Client: Which surface of the target does the binder cover?

Consultant: A largely nonpolar patch on a GDSL family lipase from Skermanella, formed by helical stretches and a short loop, with a few polar and charged side chains among them. Every judgment of binding here comes from calculation, as does every structure, and none from experiment.

Client: The target sequence is MVVFGDSLSDTGNASGGRFSNGPVWVEHVARHLDLAVEPSSSGGTNHAYGGARAHDPGSPHNLRAQADGFLAEEPDRETMGRTLFVVFGGANDLLGGFSGQDPIVLAMNAVRVLGSIADDLASAGAGAILVPNLPDLAKVPAVRQYGPSLGLIATRTTLGFNQALEQTLAGVDSRQGGHVIRLDLHALVERVFDDPGVLGVADVNLSDPCVNGGRACANPDRHIFWDQVHPTAFGHARLGRAAIDLIEVSRLRSDP

The starting design, a 63-residue minibinder, is MTKKQKYNVLKEFLSLYKVANEEEKKELKQAMFDFFGPEYISANYTIEELEEIVEKYKKENGL

Backbone model:
């Protein structure tokens, strides 16, 4: 399994560890498929780097640079055809922290880069390319703390990003023969917030970060958010399950 | 929030407003009114009035 991404998928590249209190979602997917997902800094195939943006020309760790570094090794088409790729980014592009930059420009630049990565992987013979969209970024504690009025900026930007991403990936599939698996993470998170009972356990905190002021909450297994922007291991396990289910459905559709 | 951060929020709302459909414009107008209050922002303003509000805020706060 080859992963391009940010802190949501990083297993040790940026800080030697995870941006959560336990396994991240790609580790659940890898375990289910009996695949490796070790960080690239340790010789593995997980290139995800904490804080990475999709579009960031001044950074060596953006998703485009990760994909370019991998493709520069000139992997053979047979290996590419047997490989599951994950391309998951854009959240850091949109979480600009009141920069005053145009949110539409940020979203469109990020989508363009993510689409170019998927297109290049498919052109090189990629067998399957899993691309999640973004959850409504207004739900993260870092944004929620400023109230619903400022949340509308994040919600509108997220919706614009996700609409453009869907159109871009449909274009990749049309040109490249349908290798993209689209995980609707936005819909998944909306269902959880609309009906927390779908989590199958009681008393889940959906809003507060487990770590606040350097202190962890008493029960991280009942919090969705680990910190201001990152899911707990509990949240990651749910995302991993949804990704696994989608991969299995996609395999049944493509070949018995 | 700082005065600079509030000015940046106004610019971000304006950017979204310019490309919004009529329903989205209503939501954005209400959010700006709720955030800044009636002293700065009325609930029924045009794009031109909003641009003037953004420039006024910049000028009054030395930004």
């Amino acid at each position: 399994m080859v992963v391009f991404g940010d802190s949501l998928s990083d297993t040790g590249n940026a800080s030697g560890g995870r941006f959560s209190n336990g396994p991240v979602w790609v580790e659940h997917v890898a375990r289910h498929l009996d695949l490796a997902v070790e960080p690239s800094s340790s010789g593995g195939t997980n290139h995800a780097y904490g804080g990475a943006r999709a579009h960031d020309p001044g950074s060596p760790h953006n998703l485009r640079a990760q994909a370019d570094g991998f493709l520069a090794e000139e992997p053979d088409r047979e290996t590419m055809g047997r490989t599951l790729f994950v391309v998951f980014g854009g959240a850091n592009d949109l979480l600009g922290g009141f920069s005053g930059q145009d949110p539409i420009v940020l979203a469109m630049n990020a989508v363009r880069v993510l689409g170019s990565i998927a297109d290049d992987l498919a052109s090189a013979g990629a067998g399957a390319i899993l691309v999640p969209n973004l959850p409504d970024l207004a739900k993260v504690p870092a944004v929620r703390q400023y109230g619903p009025s400022l949340g509308l900026i994040a919600t509108r930007t997220t919706l614009g990003f996700n609409q453009a991403l869907e159109q871009t990936l449909a274009g990749v599939d049309s040109r490249q023969g349908g290798h993209v698996i689209r995980l609707d993470l936005h819909a998944l998170v909306e269902r959880v917030f609309d009906d927390p009972g779908v989590l199958g356990v009681a008393d889940v905190n959906l809003s507060d970060p487990c770590v606040n002021g350097g202190r962890a909450c008493a029960n991280p297994d009942r919090h969705i958010f680990w910190d201001q922007v990152h899911p707990t291991a509990f949240g990651h396990a749910r995302l991993g399950r949804a990704a696994i289910d989608l991969i299995e459905v996609s395999r049944l559709r493509s070949d018995p | 929030m700082t005065k600079k951060q509030k000015y940046n929020v106004l610019k971000e709302f304006l950017s979204l407003y310019k490309v919004a459909n009529e329903e989205e414009k209503k939501e954005l107008k209400q959010a700006m009114f709720d955030f800044f209050g009636p002293e700065y922002i009325s609930a029924n303003y045009t794009i031109e009035e909003l641009e003037e509000i953004v420039e006024k805020y910049k000028k009054e706060n030395g930004l």

How do they fit together?

Consultant: The binder's first helix runs past target F98, G100, P103, I104 and I153. Its second helix meets target S149, L150, L152 and R156. Each variant is compared with the parent, meaning the best design so far.

Client: What happens with E12G, in the binder's first helix?

Consultant: Predicted affinity falls. Binder E12 hydrogen-bonds to the backbone of target S99 and G100 and rests against G100, P103 and I153. Glycine loses those bonds and only grazes P103 and I153. Binder S15 gains a hydrogen bond to target D102, but that apparently cannot make up for the missing side chain. Glycine also tends to destabilize helices.

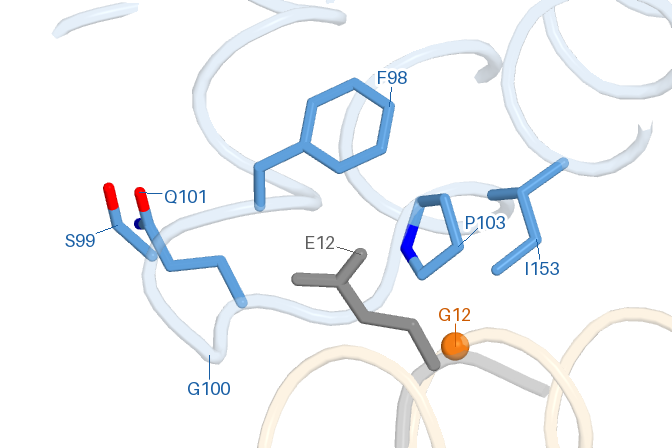
E12G near target F98, G100, P103 and I153, with the old side chain gray, the new one orange and target residues blue. Each close-up shows one of several predicted models, with close polar atoms joined by dashes; the description keeps to bonds found in a majority of the models.

Client: And Q5E+E12M?

Consultant: Predicted affinity is essentially unchanged, so the parent stays. Methionine gives up the glutamate's hydrogen bonds but lies against target G97, F98, P103 and I153. Meanwhile, binder position 5 loses its contact with F98. Nonpolar packing may be replacing the lost bonds, though the two substitutions could also be offsetting each other.

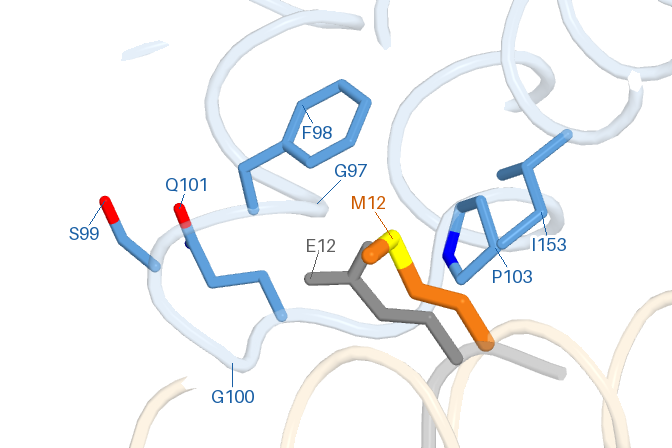
E12M beside target G97, F98, P103 and I153.

Client: How does F13Y+V19R fare?

Consultant: It underperforms badly in silico, and no reliable bound arrangement emerges. In the parent, binder F13 touches target I153 and binder V19 touches target I104. A hydroxyl on the first and a long, charged side chain at the second could each disturb a nonpolar contact, but this pair cannot tell us which matters.

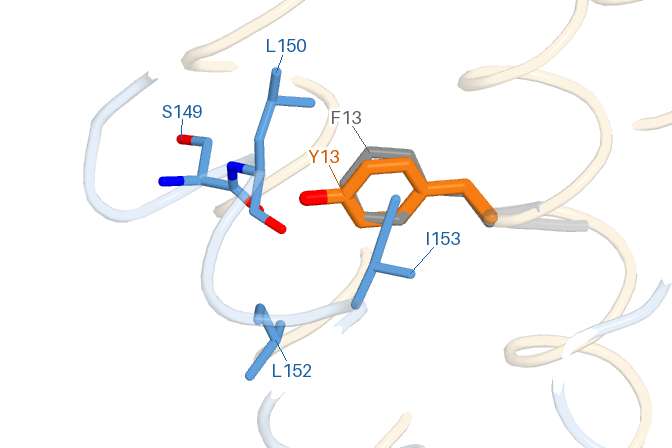
F13Y laid onto the parent's pose, near target S149, L150, L152 and I153.

Client: What about E12N?

Consultant: It is predicted to diminish binding. Asparagine still touches target P103 and I153, but it hydrogen-bonds to the backbone of G97 instead of S99 and G100. Binder N8 also loses its hydrogen bond and packing with target F98. I infer that a short polar side chain fills this site poorly, even when it finds a bonding partner.

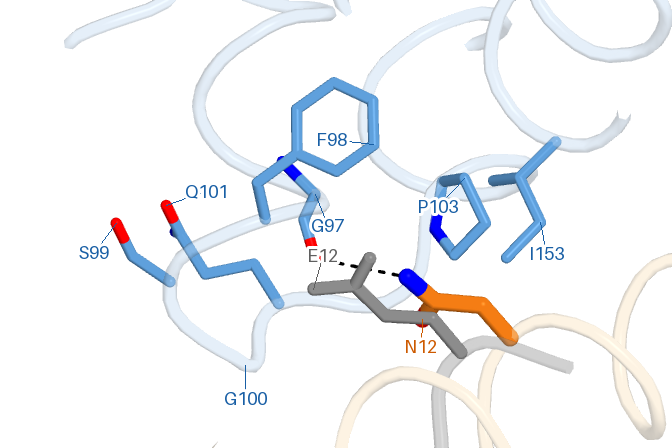
E12N among target G97, S99, G100, P103 and I153.

Client: What does Y17F+I47V do?

Consultant: The predicted effect is positive, and this variant becomes the parent. Binder position 17 is in the first helix and 47 in the third, and neither has a lasting contact with the target before or after. Removing a hydroxyl and a methyl group might adjust the binder's own packing, but the contacts do not explain the gain or assign it to either substitution.

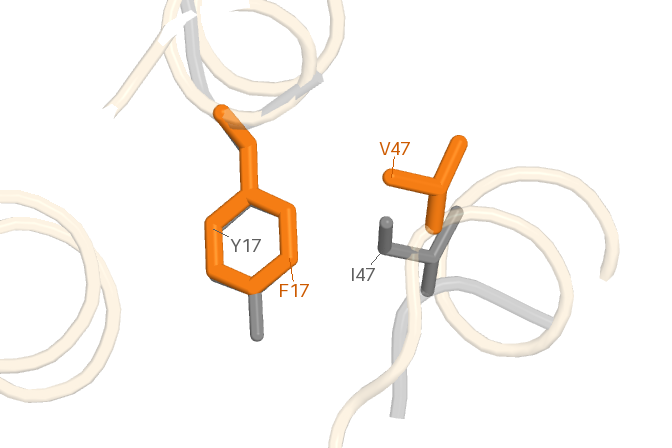
Y17F and I47V, with no target residue close enough to be drawn.

Client: And E24Q, in the second helix?

Consultant: Predicted affinity falls sharply, leaving the binder without a dependable placement. In the parent, binder E24 lies against target R156 and forms a salt bridge with it. Glutamine is nearly the same size and shape but neutral. Since this is the only substitution, the negative charge is probably what counts.

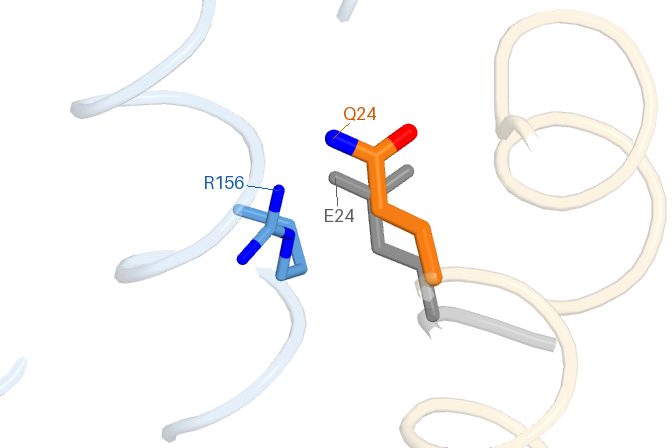
E24Q laid onto the parent's pose, beside target R156.

Client: What comes of L28Y+A31G?

Consultant: The pair underperforms in silico. Tyrosine keeps binder L28's contact with target L152 and adds one with R156. Glycine has a backbone hydrogen bond to target S149, but loses the packing that binder A31 makes against S149 and L152. Binder E12 also slips away from target I153. The lost methyl group, a more flexible helix or the bulkier ring could each be responsible.

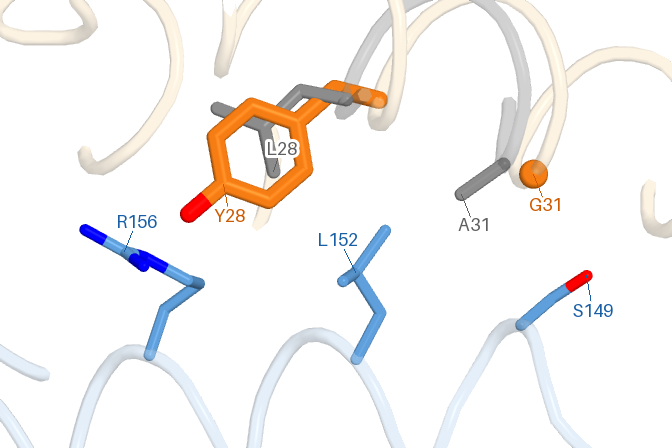
A31G and L28Y facing target S149, L152 and R156.

Client: How about F13Y+S15N?

Consultant: The predicted effect is strongly negative, and the way the variant would dock is uncertain. In this parent, binder F13 sits against target L150 and I153, while binder S15 touches target D102. Both variants containing F13Y fare very poorly, which suggests that a hydroxyl is unwelcome among those nonpolar side chains. Each carries a second substitution, however, so that remains an inference.

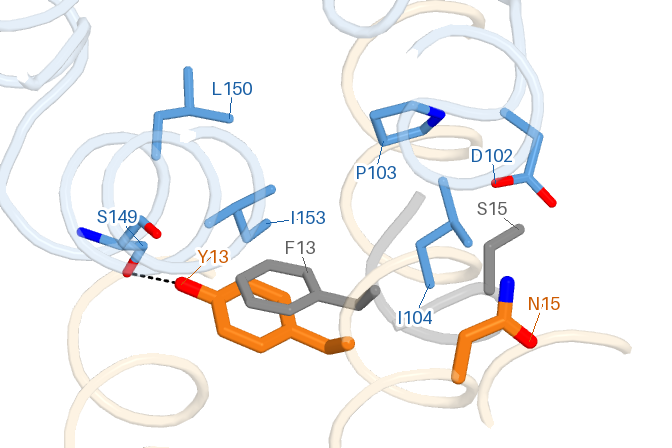
F13Y and S15N near target D102, P103, L150 and I153.

Client: What is the result for K11N+F35L?

Consultant: It is predicted to diminish binding greatly, and yields no trustworthy complex. Binder K11 only brushes target G100 in the parent, whereas binder F35, in the second helix, leans on target L150. Leucine may be too small to replace that ring. Asparagine is also a poorer helix former than lysine, so either change could contribute.

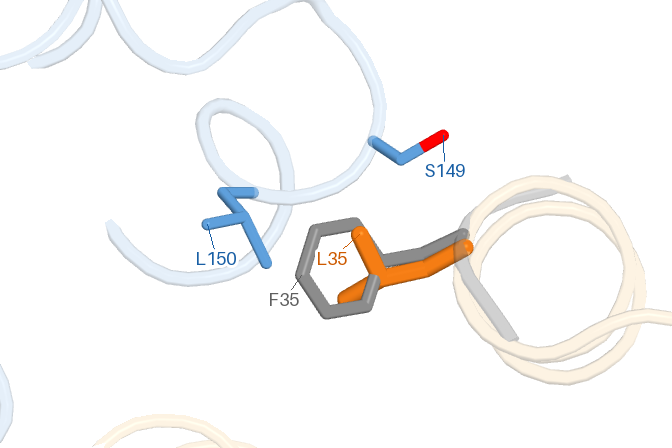
F35L laid onto the parent's pose, next to target S149 and L150.

Client: And E12G+D34N?

Consultant: Predicted affinity falls steeply, with no well-defined binding mode. Glycine removes the side chain that hydrogen-bonds to the backbone of target G100 and touches P103 and I153. Binder D34 makes only glancing contact with target S149. The drop is larger than for E12G alone, but the parent differs too, so I cannot attribute the extra loss to D34N.

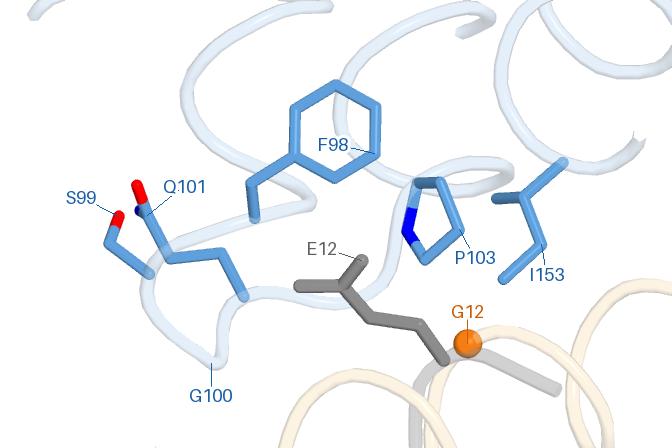
E12G near target G100, P103 and I153.

Client: What about E12S+V19I?

Consultant: Its predicted effect is negative. Serine trades the hydrogen bond to target G100 for one to the G97 backbone, while still touching P103 and I153. Binder N8 and V9 both lose hold of target F98. Isoleucine meets target I104 just as valine does. The resemblance to E12N points toward the short side chain at binder position 12, although V19I is not tested alone.

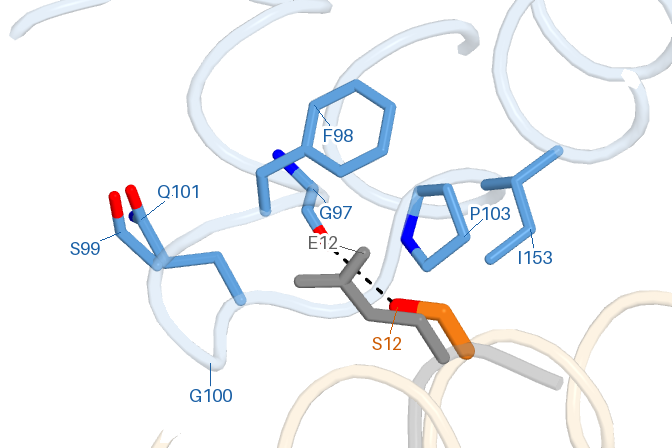
E12S beside target G97, G100, P103 and I153.

Client: How does E12W fare?

Consultant: It outperforms the parent in silico and takes its place. Tryptophan gives up the hydrogen bond to target G100, but spreads across G97, F98, P103, I153 and T157 and forms a hydrogen bond to T157. Binder K11 now bonds to the G100 backbone and binder S15 to target D102, while some contacts of binder M1, N8 and V9 disappear.

The large ring seems to fill a mostly nonpolar hollow, with its NH supplying a polar anchor. That reading fits the losses with glycine, asparagine and serine, and the level result for the methionine variant.

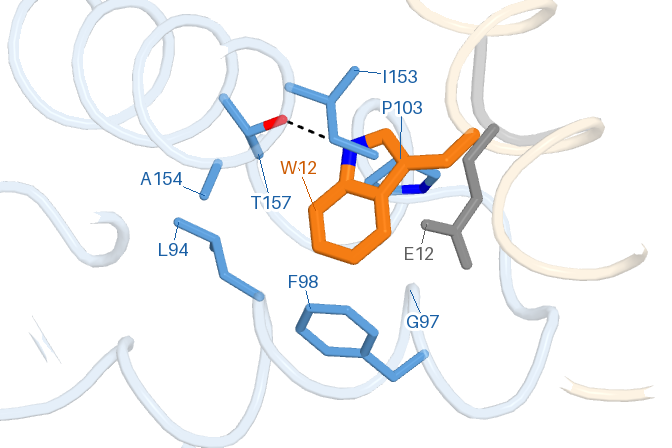
E12W surrounded by target L94, G97, F98, P103, I153 and T157.

Client: What happens with F33Y+A43E?

Consultant: Predicted affinity rises, making this the new parent. Binder position 33 is in the second helix and 43 in a loop, and neither engages the target consistently in either design. Elsewhere, binder E24 gains packing against target R156, and binder K11 loses its bond to target G100. Both new side chains are more polar and may suit exposure to water, but the contacts offer no clear cause.

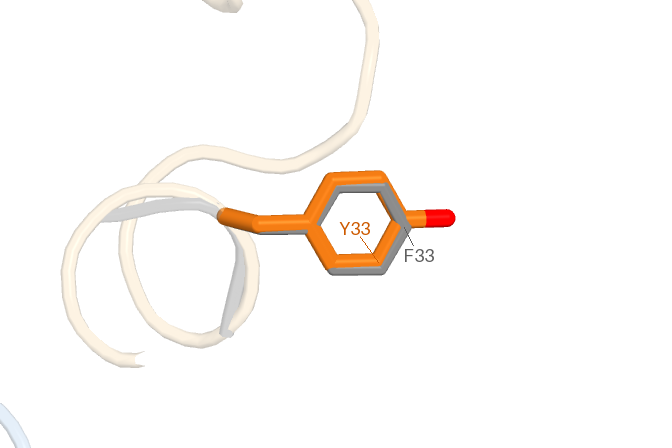
F33Y, with no target residue near enough to be shown.

Client: And K3N+K26E?

Consultant: The predicted effect is neutral, and the parent is retained. Binder positions 3 and 26, in the first and second helices, stay clear of the target before and after. The pair makes the binder more negative, so extra negative charge at these positions appears to bring no benefit.

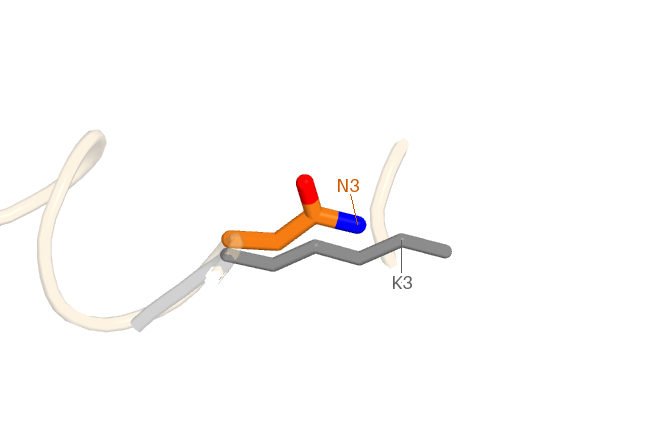
K3N, with no target residue within drawing range.

Client: What does W12Q+L28Y do?

Consultant: It underperforms in silico by a wide margin. Glutamine hydrogen-bonds to the backbone of target G97 and touches G97, P103 and I153, but loses tryptophan's packing with F98 and T157 and its bond to T157. Binder L28 only skims target L152 and I153, whereas tyrosine presses against L152 and R156. Binder L16 and E24 lose their packing with R156, so the new ring may be crowding them. Removing tryptophan probably costs something, but L28Y appears in an earlier losing variant too, and their shares cannot be separated.

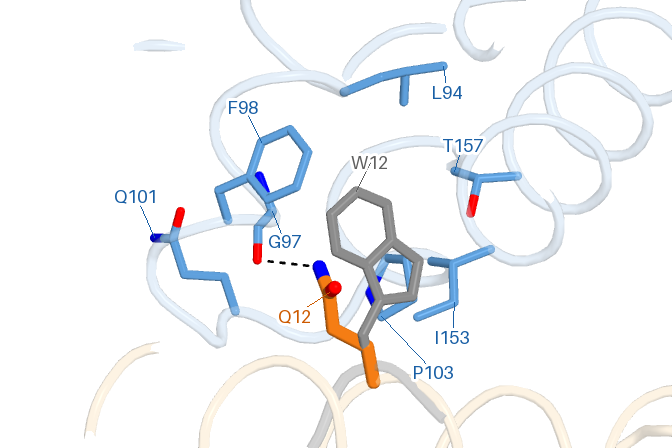
W12Q near target G97, F98, P103, I153 and T157.

Client: Which design is best overall?

Consultant: The one carrying E12W+Y17F+F33Y+A43E+I47V. Its predicted affinity is far above that of the starting design, and its interface is modelled with confidence.

Its sequence is MTKKQKYNVLKWFLSLFKVANEEEKKELKQAMYDFFGPEYISENYTVEELEEIVEKYKKENGL

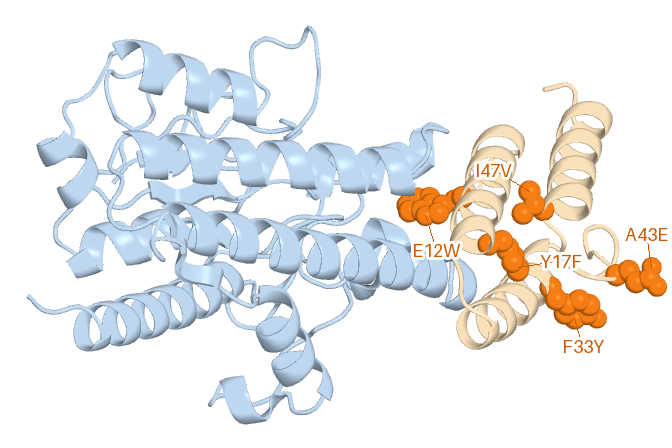
The whole final complex, with the target pale blue, the binder pale orange and side chains that differ from the start as orange spheres.

Client: So what does this target want from a binder?

Consultant: The predictions favor tryptophan at binder position 12, covering target G97, F98, P103 and I153 and hydrogen-bonding to T157. They also favor a negative charge at binder position 24, facing target R156, where binder E27 forms a salt bridge as well. Positions 12 and 24 have the clearest support, because each is tested by substitutions made alone.

Paired substitutions suggest, less firmly, keeping binder F13 against target I153, V19 against I104, A31 against S149 and L152, and F35 beside S149. The final model also has hydrogen bonds from binder N8 to the target F98 backbone and from binder S15 to target D102. The substitutions retained outside the interface help as pairs, for reasons that remain unclear.

The predictions argue against glycine or a short polar side chain at binder position 12 and against neutralizing E24. More tentatively, they disfavor tyrosine at 13 or 28, arginine at 19, glycine at 31 and leucine at 35.